# A nanobody against a LytR/AlgR response regulator

An aspartate sits on a strand of the target, offering its negative charge beside a patch of tyrosine and leucine side chains. It belongs to a LytR/AlgR family response regulator transcription factor from Aquimarina, and the binder facing it is a 116-residue nanobody.

The target sequence, possibly a single domain: MTQNHIFLKESSSTSKILVHIGNEHIAVDINDIIKCEADGNYSLFTASNKSTYLVSKSLKYYEGLLSKKGFFRANRSTLININQIHSIYKKEAITLSNKERIVVSIRNKPKLIELIKSLS

The starting nanobody: QLQLVESGGGLVQAGGSMRLSCAASGSFSNRASGWHRQAPGKQRELVAAIRGTGTVYDDSVKGRFTISRDNTKNTVYLQMNSLKVEDTAVYYCARPGDGEDDDDYWGQGTQVTVSS

Structure prediction before any mutation:
Amino acid sequence: MTQNHIFLKESSSTSKILVHIGNEHIAVDINDIIKCEADGNYSLFTASNKSTYLVSKSLKYYEGLLSKKGFFRANRSTLININQIHSIYKKEAITLSNKERIVVSIRNKPKLIELIKSLS
Amino acid sequence: QLQLVESGGGLVQAGGSMRLSCAASGSFSNRASGWHRQAPGKQRELVAAIRGTGTVYDDSVKGRFTISRDNTKNTVYLQMNSLKVEDTAVYYCARPGDGEDDDDYWGQGTQVTVSS
Repeated sequence: MTQNHIFLKESSSTSKILVHIGNEHIAVDINDIIKCEADGNYSLFTASNKSTYLVSKSLKYYEGLLSKKGFFRANRSTLININQIHSIYKKEAITLSNKERIVVSIRNKPKLIELIKSLS
Repeated sequence: QLQLVESGGGLVQAGGSMRLSCAASGSFSNRASGWHRQAPGKQRELVAAIRGTGTVYDDSVKGRFTISRDNTKNTVYLQMNSLKVEDTAVYYCARPGDGEDDDDYWGQGTQVTVSS
């Protein structure tokens, strides 16, 4: 367990991640996370309450951790929470619950099509 | 091309304090920025980083070091308190490269030496 790593607990309770702020680990409900963005070797989480959390692990690390937990890699810089999708435009863009539009990369369009199929 | 210049390093007694500054030639552009250090014979390691209100610290410096950023001066600061001999290292300011595959920007480094 590290200070800035996500800790996921499987139980009848809500799944949480641990985010280190100051001298505390803050447990954030994974269902409240809208997206995670790359910033070099850092990642920036955006929550539904508009809070952001900077963590010292890459987006690739969190893609590996979160892809089985309902997160979808839309492009090289953005990992989104499927449960926060408001709408999908022409199999190329995703509007999130916070009204942000995320362009899905050409490389990830086949996976977006697969996602649309699974949600239908 | 963004340039980063560290200052404020030097010699300090254990238990003392020191403030490092990192002046950027341009905007940090809403990107993470922060400090890494490299002690002799060791790998470079993250010390602290900041983006907006978000901060991250290495376990070894929590409660002793504070990172801050002044966007009007394009400057990132590291306030180091309760310094220990093991904090002796070259401290580097860094910011991620502009694109995903681009090299990060690094300063030249400033030496911090903590004497007992």

All structures and effects of swaps here are inferred from computed predictions, not measured. Numbering is sequential along each chain and follows no antibody scheme.

At the start, binder R31 in CDR1 and R51 in CDR2 form salt bridges with that aspartate, target D39. Binder A32, L46, A49 and P96 gather around target Y42, while the framework residue K62 hydrogen-bonds to target H20.

## Around target D39, Y42 and R76

The first step pairs R31→N with A49→Q, replacing an arginine bridged to target D39 and an alanine resting on target Y42. Carrying both, the modelled complex appears far less stable than the start. No reliable pose emerges. The lost charge or crowding at the ring could be responsible.

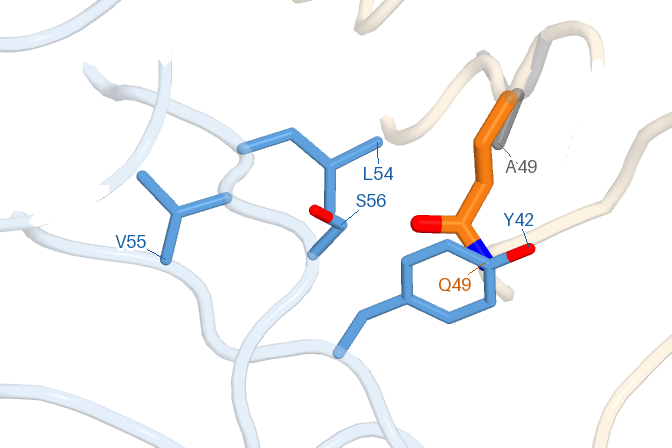
Binder A49→Q, overlaid on the earlier pose near target Y42 and L54, with the old side chain gray, the new one orange and target residues blue. In every panel, a dashed line is a polar contact in that particular model; the description keeps to bonds found in a majority of the models.

Next comes E100→P in CDR3, where the glutamate lies against target R76. Basically, this pushes predicted binding sharply downward. The nanobody's placement becomes uncertain, perhaps because proline removes a favorable charge near the arginine and restricts the loop's backbone.

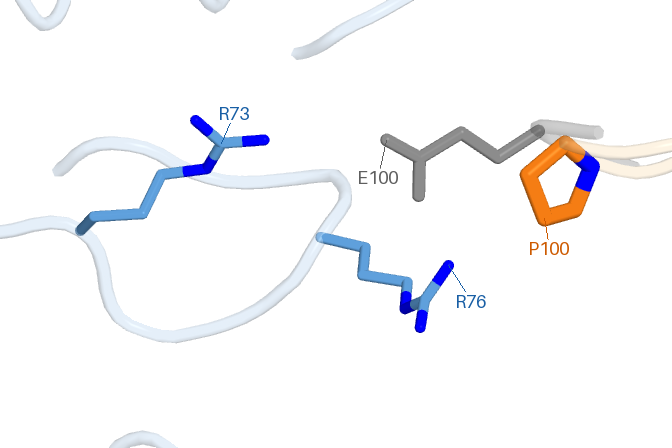
Binder E100→P, overlaid on the earlier pose near target R73 and R76.

In the same loop, P96→R replaces a proline nestled against target D39, G40 and Y42. The predicted outcome for binding is a steep decline, with no dependable pose. Another arginine near an aspartate sounds attractive, but this spot probably has little room for so long a side chain.

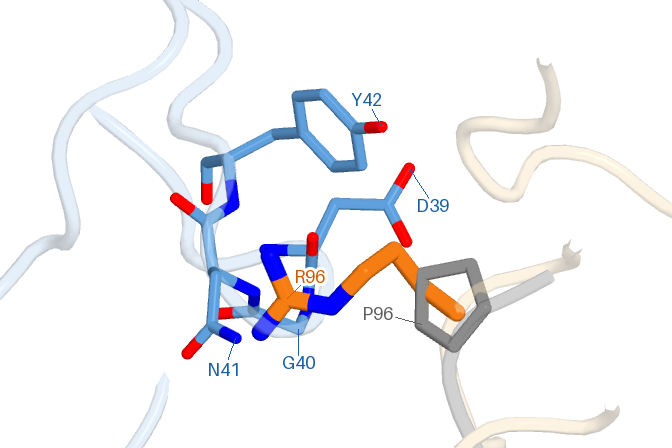
Binder P96→R, overlaid on the earlier pose near target D39, G40 and Y42.

A32→V and R51→L come together. The alanine hydrogen-bonds through its backbone to target D39 and touches Y42 and L54; the arginine bridges to D39 and lies along target L44 and L54. With these swaps, the binder's modelled hold loosens greatly. The docking is unresolved, so the missing salt bridge and the extra bulk at 32 are both suspects.

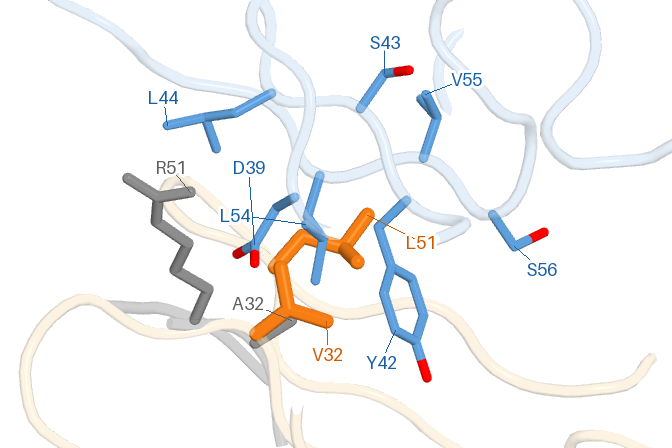
Binder R51→L and A32→V, overlaid on the earlier pose near target D39, Y42, L44 and L54.

## CDR2 and its neighbors at target H20, L54 and S56

R31→G removes a side chain paired with target D39, while V56→T puts a hydroxyl on a binder position touching target S56. Taken as a pair, they appear to disfavor binding strongly in the prediction. No pose is trustworthy. Both variants lacking R31 fare badly, which fits a useful salt bridge, though neither isolates it.

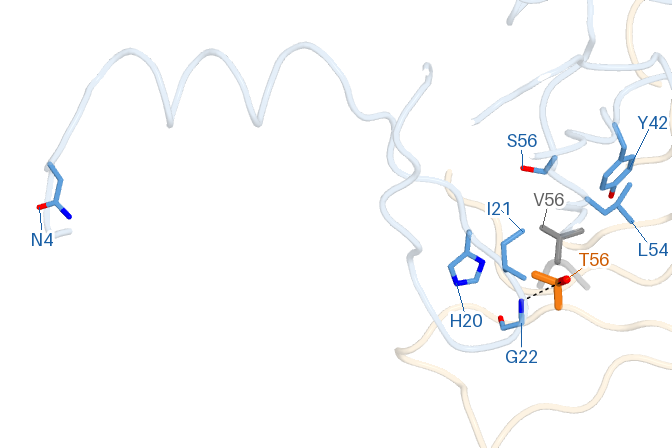
Binder V56→T near target H20, G22 and S56.

The next step combines T53→G, at a binder position with no steady target contact, and V56→Y, at the valine against target S56. There is reason to expect much stronger binding, and this becomes the best design so far, with both swaps carried forward.

The tyrosine keeps the S56 contact and also reaches target H20, while the glycine makes no steady contact. In this design, binder T55 and Y57 form backbone-to-backbone hydrogen bonds with target G22. The larger ring may fill a gap, and glycine may let CDR2 turn more easily, but the credit cannot be divided.

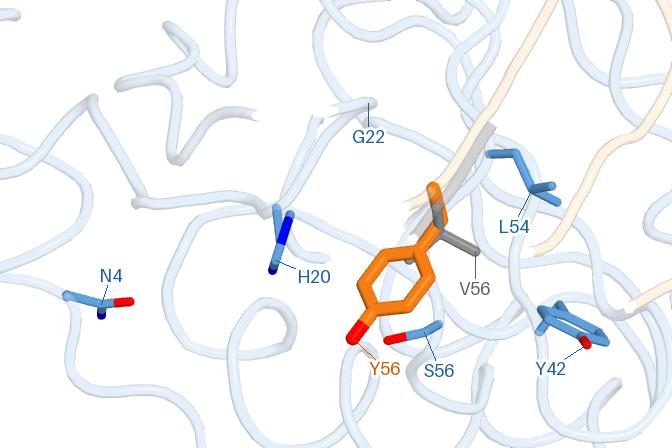
Binder V56→Y near target H20, G22 and S56.

On that background, A32→V is paired with G54→A. Binder A32 holds its backbone bond to target D39 and touches Y42, and binder G54 only grazes target L54. Carrying these swaps, the predicted complex appears less stable than the best design so far.

The valine keeps the backbone bond and presses on target D39, Y42 and L54, and the new alanine also meets L54. Elsewhere, however, binder R51 leaves target L54, binder T55 loses its bond to target G22, and binder Y56 slips off target H20. Added bulk seems to lever CDR2 out of position.

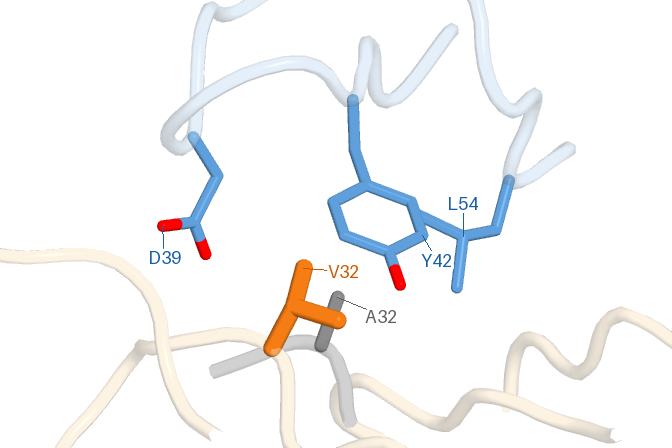
Binder A32→V near target D39, Y42 and L54.

## The face formed by target D39, L44 and L54

Now R51→L is made alone, replacing the arginine that pairs with target D39 and lies across L44 and L54. Computed binding drops a long way, and no pose is convincing. Leucine might suit the neighboring leucines, but it cannot answer the aspartate's charge.

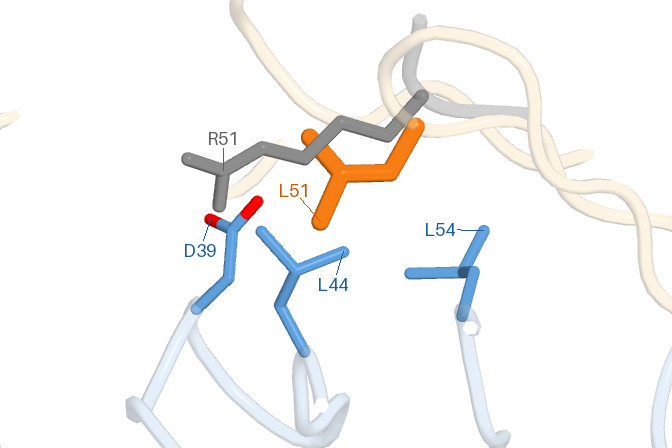
Binder R51→L, overlaid on the earlier pose near target D39, L44 and L54.

The same arginine changes in R51→Y, alongside I50→M at a binder residue that just brushes target L54. The expected outcome is a severe decline in binding. The placement is unreliable; a stiff, neutral ring is plausibly a poor substitute for arginine, although methionine may contribute.

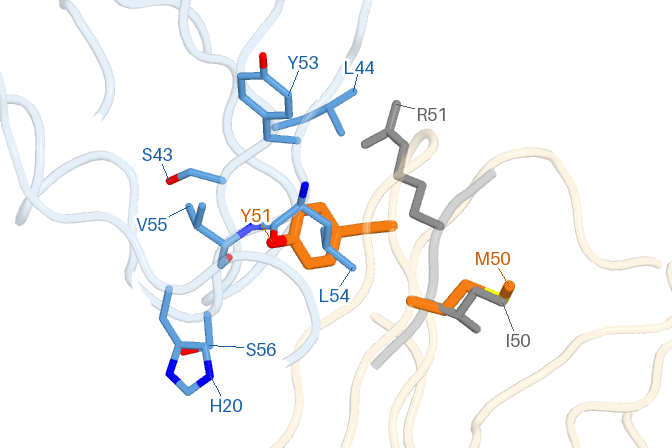
Binder R51→Y and I50→M, overlaid on the earlier pose near target L44, Y53 and L54.

P96→V puts a small branched residue where proline meets target D39, G40 and Y42. With it, the predicted grip weakens drastically, leaving no settled pose. Since valine and arginine both do poorly, length cannot be the whole explanation. Proline's ring shape or backbone constraint probably matters.

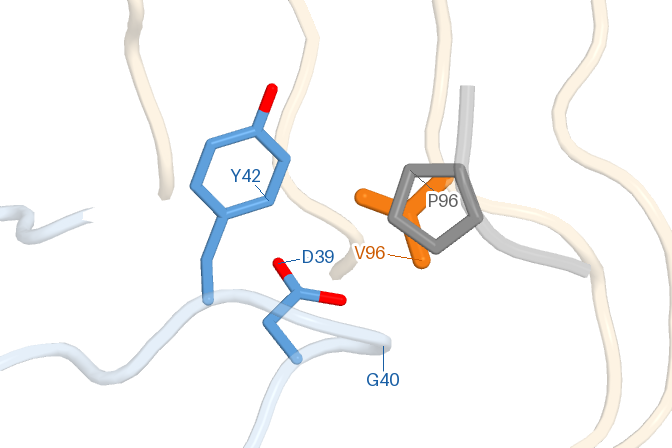
Binder P96→V near target D39, G40 and Y42.

## Along CDR2, between target H20 and D39

Y56→K exchanges the binder ring lying against target H20 and S56 for a flexible, charged chain. Taken on its own, it appears to disfavor predicted binding heavily. There is no clear pose to inspect, but lysine presumably cannot supply the broad, flat surface that tyrosine offers the histidine.

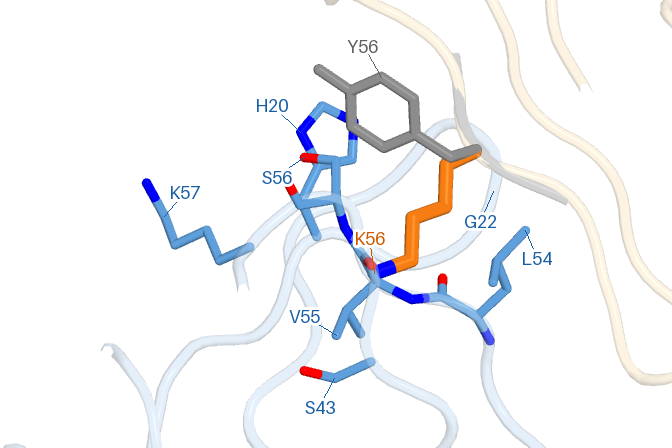
Binder Y56→K, overlaid on the earlier pose near target H20, G22 and S56.

R51→G strips away the side chain spanning target D39, L44 and L54. We should expect far weaker binding. The binder finds no definite position, consistent with losing both the salt bridge and the packing along arginine's hydrocarbon stem.

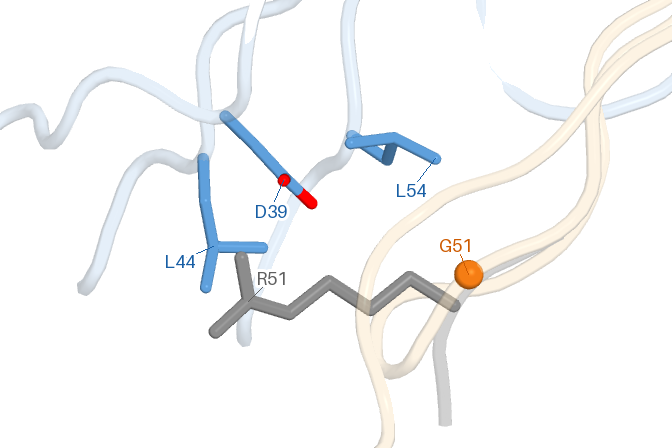
Binder R51→G near target D39, L44 and L54.

R51→K keeps the charge facing target D39. It comes with Y57→H, at a binder residue that touches target G22 and N23 and hydrogen-bonds through its backbone to H20 and G22. Carrying both, the computed complex looks far less stable than the best design so far. Its geometry is uncertain. Lysine may lack arginine's reach and hydrogen-bonding pattern, or histidine may disturb the backbone pairing.

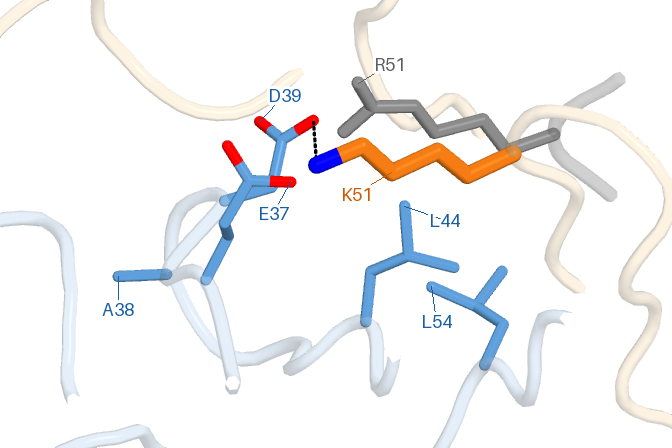
Binder R51→K near target D39, L44 and L54.

## The surroundings of target Y42 and S56

In CDR1, S33→V replaces a serine that only skims target Y42. This pushes predicted binding upward, and the valine is kept in the best design so far. It too hardly reaches Y42, so contacts do not explain the gain. Valine's preference for extended backbone may steady the neighboring binder residues R31 and A32.

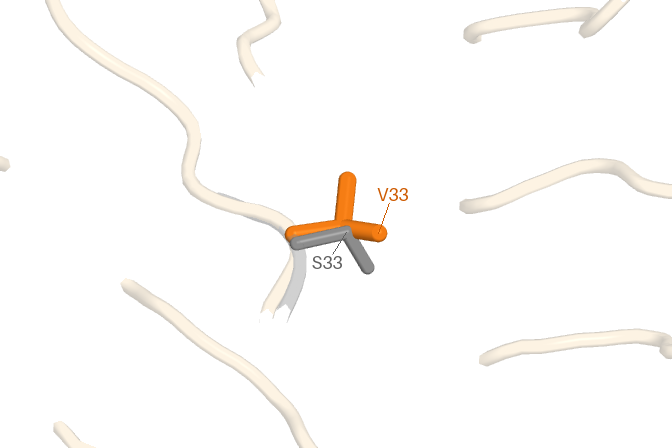
Binder S33→V, with no target residue close enough to be drawn.

With V33 in place, Y56→K is made again, removing the ring from target H20 and S56. The modelled outcome is a large decline, without a credible pose. Whatever the valine contributes, it apparently cannot make up for the tyrosine.

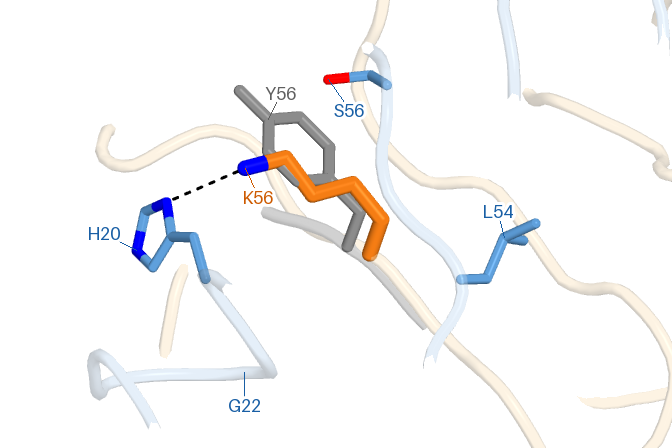
Binder Y56→K near target H20, G22, L54 and S56.

G54→A now appears alone, adding a methyl group where the binder grazes target L54. With it, the predicted hold is essentially unchanged, and glycine stays. The alanine touches target Y53 and L54 to no evident benefit. This points toward A32→V as the trouble in their earlier pairing, although the background now differs.

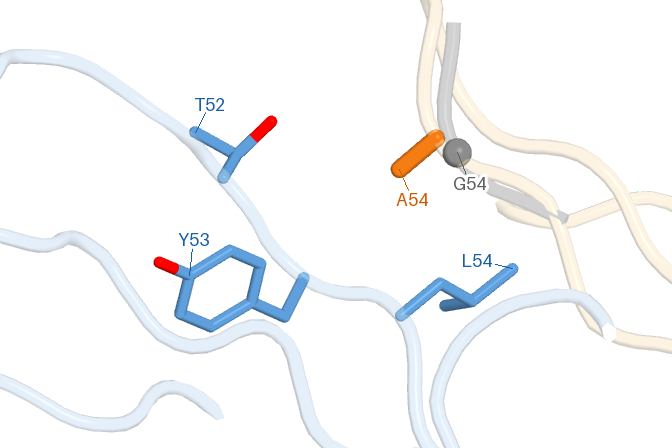
Binder G54→A near target T52, Y53 and L54.

A49→R and D58→S replace the alanine against target Y42 and a binder aspartate in marginal contact with target H20. There is reason to expect much weaker binding, and neither is kept. No pose is well defined. Arginine, like glutamine before it, may be too large beside the ring, but neither is tested alone.

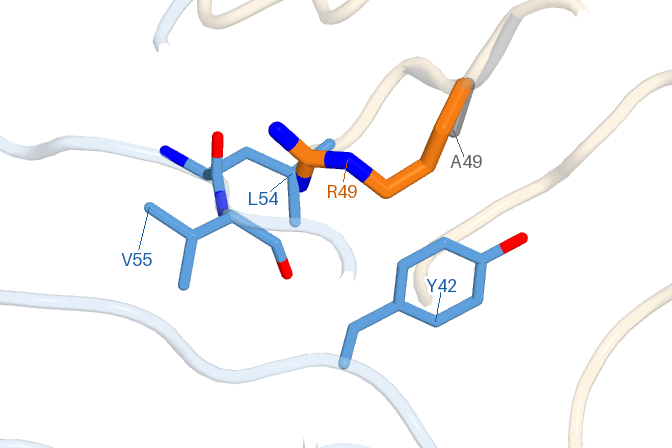
Binder A49→R, overlaid on the earlier pose near target Y42, L54 and V55.

## The whole interface

The best design overall carries T53→G, V56→Y and S33→V. It is predicted to bind far better than the start, with a confidently modelled interface.

Its sequence: QLQLVESGGGLVQAGGSMRLSCAASGSFSNRAVGWHRQAPGKQRELVAAIRGGGTYYDDSVKGRFTISRDNTKNTVYLQMNSLKVEDTAVYYCARPGDGEDDDDYWGQGTQVTVSS

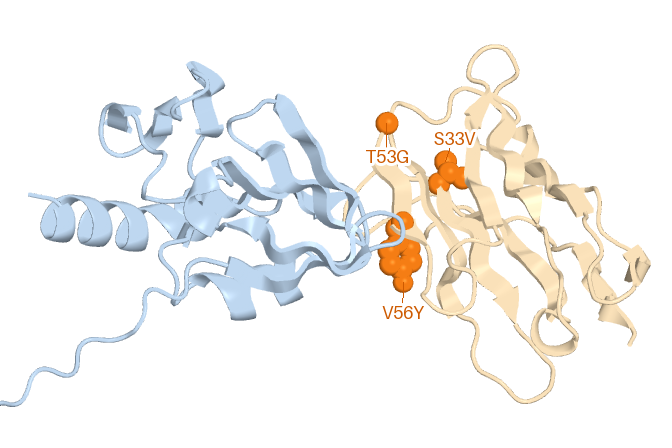
The final complex, with the target pale blue, the binder pale orange and side chains that differ from the start as orange spheres.

The predictions favor a binder that meets target D39 with arginines at 31 and 51 and a backbone hydrogen bond from 32. The case is clearest for R51, which also covers target L44 and L54. Around target Y42, where binder L46 also rests, they favor proline at 96 and probably alanines at 32 and 49. Glutamate at 100 suits target R76, forming a salt bridge in the final model.

Toward target H20, the favored combination is tyrosine at binder 56 with glycine at 53, while the backbones of binder T55 and Y57 pair with target G22. The framework extends this edge, with D59 hydrogen-bonding to target H25, and K62 and G63 to target N23, though no swap tests these. Valine is preferred to serine at binder 33 despite scarcely meeting the target.

The predictions argue against replacing binder R51 or P96, putting lysine at 56 or proline at 100, and probably against adding bulk beside target Y42. An extra local contact is worth little if it costs CDR2 its fit against the target.